Researcher: The target is acylphosphatase (acyP) from Lacticaseibacillus paracasei: MVKLAKQIVVRGRVQGVGFRWATKMIADNLDISGTIENRSDGSVFIQAAGEPLNLAKFVAKVKAGPNPYANVSTYEEQPLEDVPNFRGFQVTG

The starting binder is a nanobody: QVQLVESGGGVVQPGRSLRLSCAASGFTFSRADMGWYRQAPGKQRELVASISDSGGYTYYADSVKGRFTISRDNSKNTMYLQMNSLKPEDTAVYYCAKDIYTPDPGYMDVWGQGTQVTVSS

This is the structural model for those sequences.
Amino acid sequence: MVKLAKQIVVRGRVQGVGFRWATKMIADNLDISGTIENRSDGSVFIQAAGEPLNLAKFVAKVKAGPNPYANVSTYEEQPLEDVPNFRGFQVTG
Amino acid sequence: QVQLVESGGGVVQPGRSLRLSCAASGFTFSRADMGWYRQAPGKQRELVASISDSGGYTYYADSVKGRFTISRDNSKNTMYLQMNSLKPEDTAVYYCAKDIYTPDPGYMDVWGQGTQVTVSS
Repeated sequence: MVKLAKQIVVRGRVQGVGFRWATKMIADNLDISGTIENRSDGSVFIQAAGEPLNLAKFVAKVKAGPNPYANVSTYEEQPLEDVPNFRGFQVTG
Repeated sequence: QVQLVESGGGVVQPGRSLRLSCAASGFTFSRADMGWYRQAPGKQRELVASISDSGGYTYYADSVKGRFTISRDNSKNTMYLQMNSLKPEDTAVYYCAKDIYTPDPGYMDVWGQGTQVTVSS
């Protein structure tokens, strides 16, 4: 099966509102692997890999805000050419 | 297992202050977003304030903004809510929460017993 990988940076009301854990649940339900962490500049950094359709669904849910308290004002992504061997989707920081 | 124990509630007159504490155990506190919810009789539980794992980013409901201050001490696994200028509409049971909002069917929300805050003249 073909898997795609992206790195994603989101900004807005994304720290202190349960964003990382809500995103992990979405990822687990869509069989997306990767990592998510808070950055010191207030952004959230995500690495996500999975089947193209599921990855697109994951991205749409992240952009929309994974819970009612989060608000994504800025979304940036870049493809990851080397797809890491992630073990599930983990909150790393 | 996750345990959350709220304290510091009481009966106070309008305009007075209270400080709530939440003692946490059973998880890596320093890696969790944390929050305070409240529930008045006959109403839904609502998020009052929340704080990021590092303590650097906070959220406040409009009804408490400028009056309440959330904080945390990761060395003590404790979160606080300083409640100033209390109003009768602040009357509720206050709960601390791990992970703020997690509606996934395979994920269990954990709530403590809560601490009662009553503001009346």

Numbering is sequential along each chain, with no antibody scheme. How does the binder sit?

Modeller: All structures and binding effects here are computed, not measured, and may be mistaken. The binder's D33, S50 and I100 meet the target's G16–G18 loop, while its D33 and D53 form salt bridges with target R20. CDR3 also lies against target W21, M25, N67 and Y69. This design is our first reference.

Researcher: Is D33->S, in CDR1, a favourable substitution?

Modeller: No, it is predicted to be highly unfavourable. Aspartate pairs with target R20 and hydrogen-bonds to the G18 backbone. Serine gives no reliable pose, plausibly because it lacks both the charge and the reach.

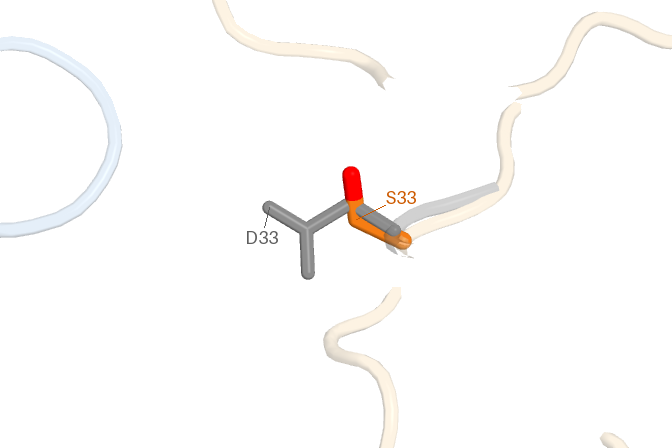
D33->S, with the old binder overlaid on the new pose, the old side chain gray and the new orange; target residues, blue elsewhere, are too distant to draw. Throughout, dashed lines are the polar contacts of just the one model drawn; the text counts only contacts that most of the models share.

Researcher: Does S50->M, in CDR2, disrupt association?

Modeller: Yes, severely, in the prediction. Serine hydrogen-bonds to the backbone of target G16. Methionine has no hydroxyl and may be too long for that spot, and the variant cannot be placed with confidence.

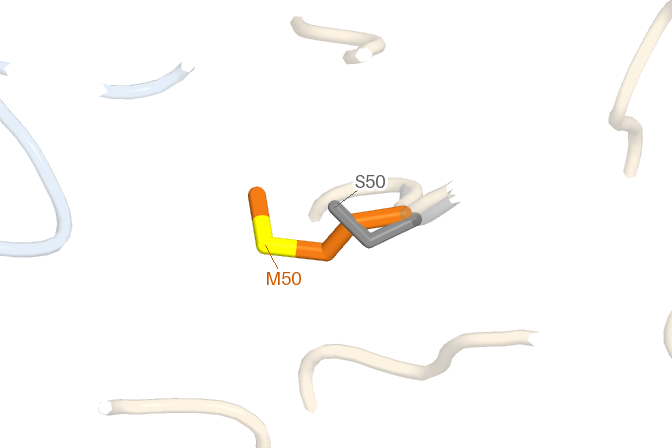
S50->M, with the old binder overlaid on the new pose and no target residue in range.

Researcher: Does binding survive I100->M, in CDR3, intact?

Modeller: Yes, predicted binding is about the same, so the reference stays. Methionine still rests against target V17 and Y69, though no longer G18. Binder Y37 and P103 gain contact with target Y69, while binder D104 and Y107 leave target M25, perhaps an even trade.

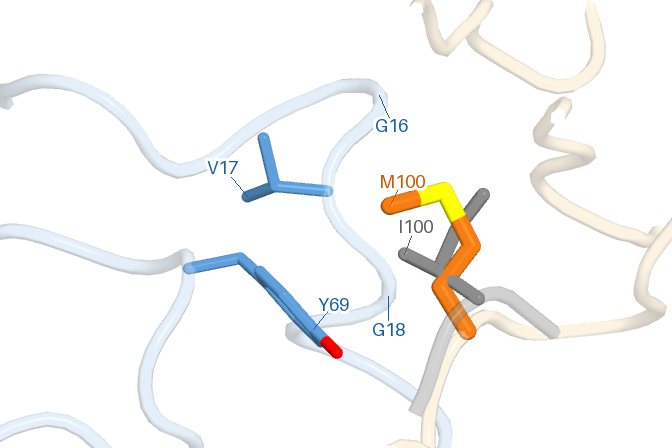
I100->M beside target G16, V17, G18 and Y69.

Researcher: Does the S50->N variant bind less well than the reference?

Modeller: Yes, it is expected to bind far less well, and no dependable pose emerges. Asparagine can donate hydrogen bonds, yet fares like methionine, suggesting that the approach to target G16 needs a small side chain.

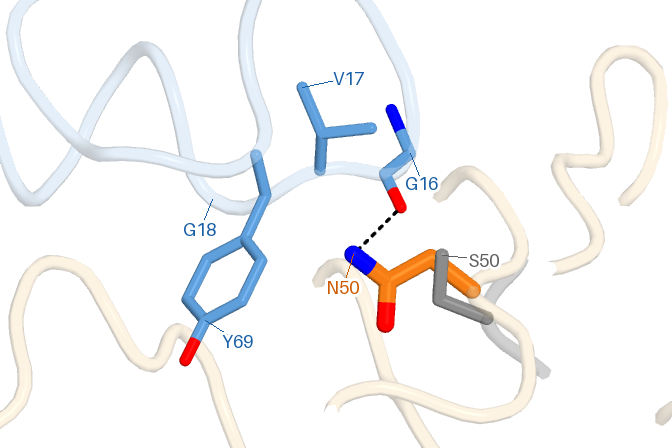
S50->N with target G16, V17, G18 and Y69.

Researcher: Predict the consequence of I51->H, in CDR2, for target engagement.

Modeller: Probably much weaker engagement, with the modelled pose uncertain. Isoleucine only grazes target G16, so contacts don't explain this. It may instead support the shape of CDR2.

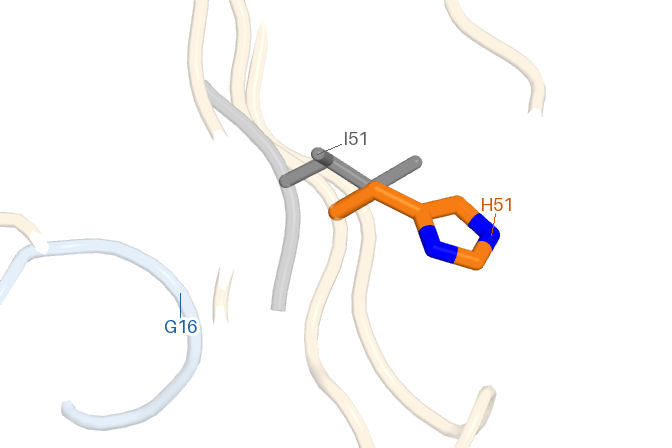
I51->H near target G16.

Researcher: Is I100->L favourable for binding?

Modeller: Yes, it is predicted to be favourable, and it becomes the reference. Isoleucine touches target V17, G18 and Y69, whereas leucine here keeps only V17, and binder R31's backbone gains a hydrogen bond to target R20. The different branching may let the binder settle better, though the contacts give no clear reason.

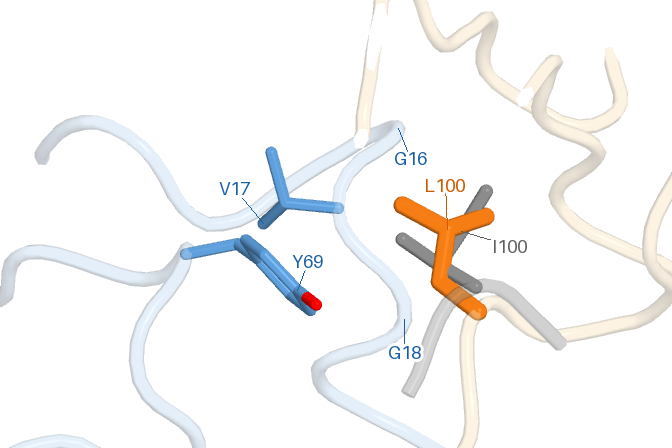
I100->L beside target G16, V17, G18 and Y69.

Researcher: With leucine in place, does D33->S disrupt association?

Modeller: Yes, computed association is again badly disrupted, leaving no trustworthy pose. In this reference, aspartate bonds to the backbone of target V17 and G18 and pairs with R20. Leucine apparently cannot make up for losing that anchor.

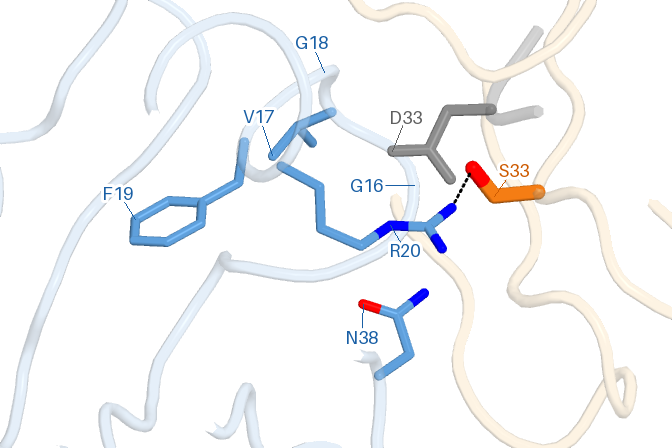
D33->S with the target's G16–R20 stretch and N38.

Researcher: Does binding survive D104->E, in CDR3?

Modeller: Yes, and predicted binding improves, so E104 joins L100 in the reference. Neither acid holds a steady target contact at this step, although the binder's framework Y37 now leans on target Y69. Glutamate keeps the charge and adds reach, but no direct contact accounts for the gain.

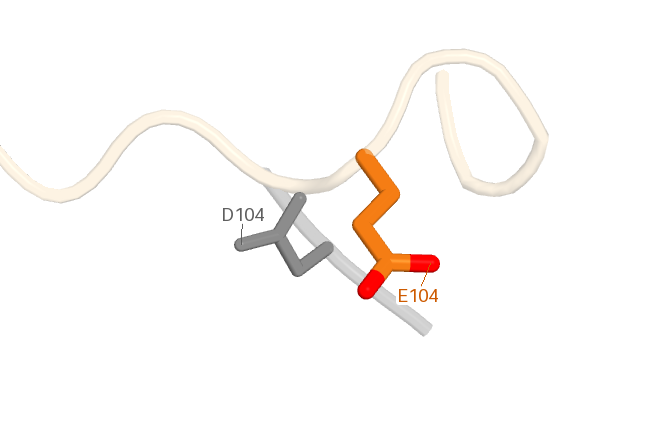
D104->E, with no target residue close enough to draw.

Researcher: Does the D53->L variant, altered in CDR2, bind less well?

Modeller: Yes, far less well in the prediction, with no reliable placement. Aspartate forms a salt bridge with target R20 and a hydrogen bond with N38. Leucine can make neither, which probably explains the loss.

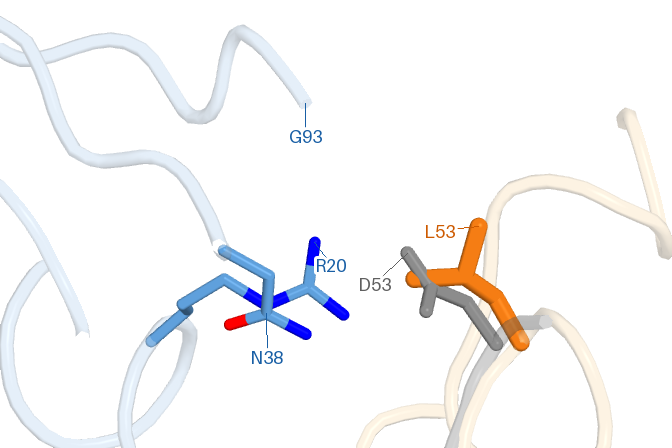
D53->L with target R20, N38 and G93.

Researcher: What does A32->Y, in CDR1, do to engagement?

Modeller: Engagement is predicted to strengthen, and the substitution is carried forward. Alanine has no lasting target contact, while tyrosine packs against target W21. Neighbouring binder R31 also gains hydrogen bonds to target W21 and the V91 backbone. An aromatic ring against tryptophan plausibly buries more surface and steadies CDR1.

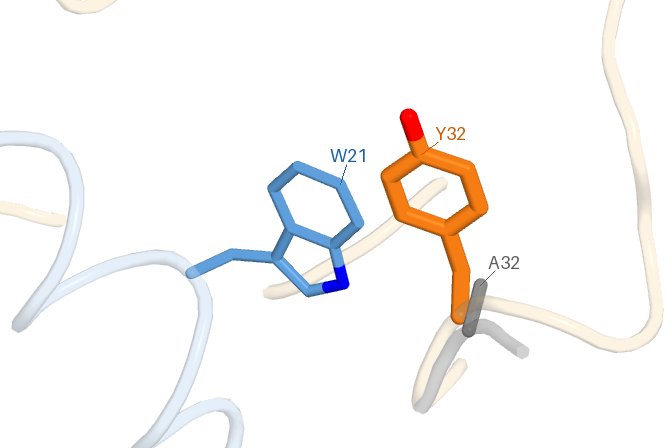
A32->Y beside target W21.

Researcher: Is D53->I a favourable change?

Modeller: No, it is computed to be strongly unfavourable, and the pose is unresolved. Like leucine, isoleucine removes the salt bridge to target R20. Both hydrophobic shapes fare badly, which points to a need for the charge.

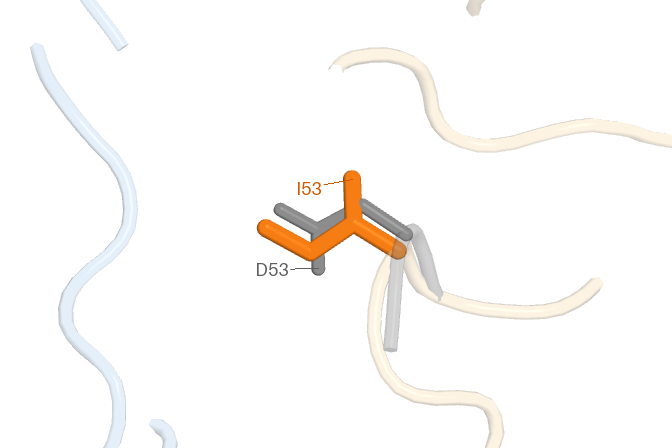
D53->I, with the old binder overlaid on the new pose and no target residue near enough to show.

Researcher: Does L100->N disrupt association?

Modeller: Yes, modelled association suffers greatly. In the current reference, leucine sits against target V17, G18 and Y69. Asparagine adds a hydrogen bond to the target's G16 backbone but loses Y69, as does binder Y37. New polar bonds seem a poor exchange for hydrophobic packing here.

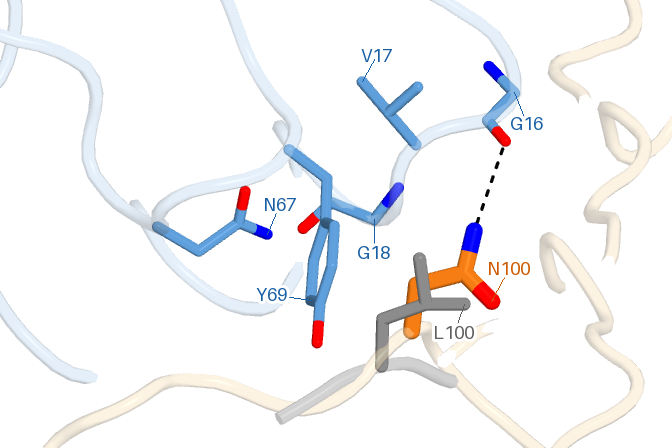
L100->N among target G16, V17, G18, N67 and Y69.

Researcher: Does binding survive S52->Y, in CDR2, intact?

Modeller: No, it is expected to weaken sharply. Serine just brushes target G16, and tyrosine yields no convincing pose. Lost contacts explain little, but a large ring may crowd the neighbouring binder residues S50 and D53.

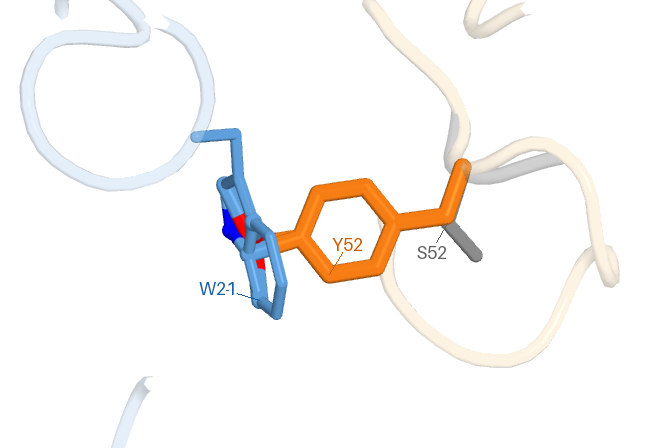
S52->Y and target W21, with the old binder overlaid on the new pose.

Researcher: Does the D99->F variant, altered in CDR3, bind less well?

Modeller: Yes, predicted binding is far poorer. Aspartate lies against target W21, whereas phenylalanine turns to target V17, G18 and Y69. Binder Y59 and L100 both lose target V17, so the ring may be intruding on a patch that is already well filled.

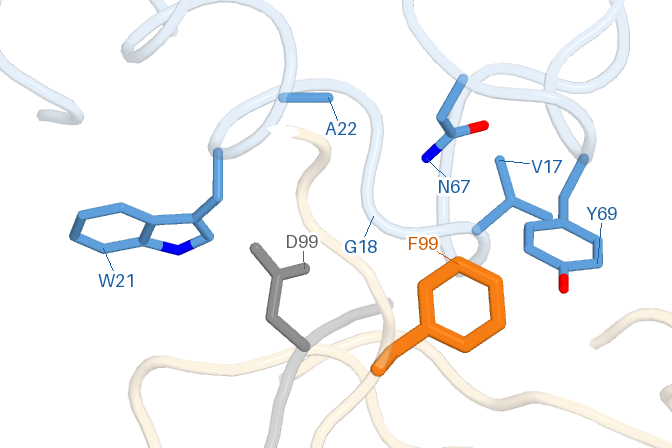
D99->F among target V17, G18, W21, A22, N67 and Y69.

Researcher: Predict the consequence of E104->Q for engagement.

Modeller: Weaker engagement is expected. In this reference, glutamate does reach the target, lying along M25 and I26, hydrogen-bonding to N29 and forming a salt bridge with K61. Glutamine bonds to the target's P66 backbone instead, and binder Y101 loses target P68 and Y69. The side chains are similar in size, so charge probably helps position CDR3.

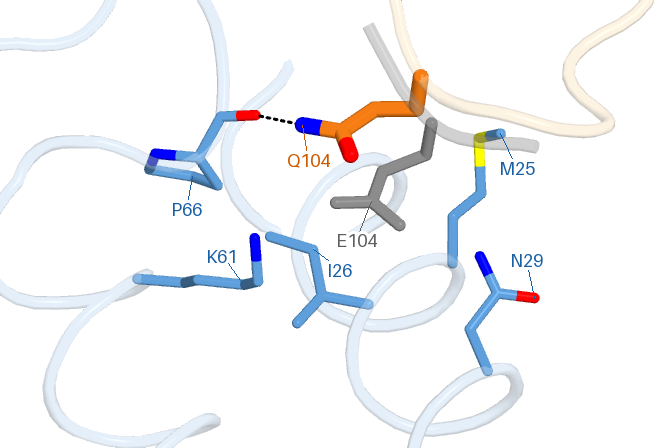
E104->Q with target M25, I26, N29, K61 and P66.

Researcher: Which design is best overall?

Modeller: The one carrying A32->Y + I100->L + D104->E, which is predicted to bind far better than the start and has a confidently modelled interface. Its sequence is: QVQLVESGGGVVQPGRSLRLSCAASGFTFSRYDMGWYRQAPGKQRELVASISDSGGYTYYADSVKGRFTISRDNSKNTMYLQMNSLKPEDTAVYYCAKDLYTPEPGYMDVWGQGTQVTVSS

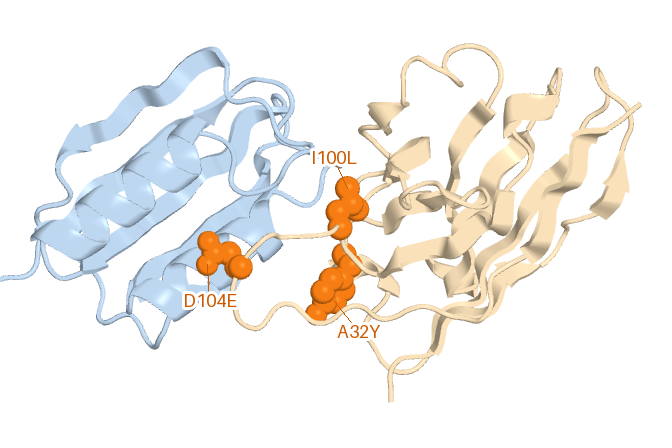
The whole final complex, with the target pale blue, the binder pale orange and side chains that differ from the start as orange spheres.

Researcher: What does this target want from a binder?

Modeller: The predictions favour aspartates at binder positions 33 and 53 to pair with target R20, and a small hydrogen-bonding serine at 50 against the target's G16 backbone. Around that core, they favour an aromatic ring at 32 for target W21, a hydrophobic residue at 100, preferably leucine, for target V17 and Y69, and glutamate at 104 within reach of target N29 and K61.

They argue against removing those charges, making position 100 polar, enlarging 50, putting histidine at 51, or placing bulky rings at 52 or 99.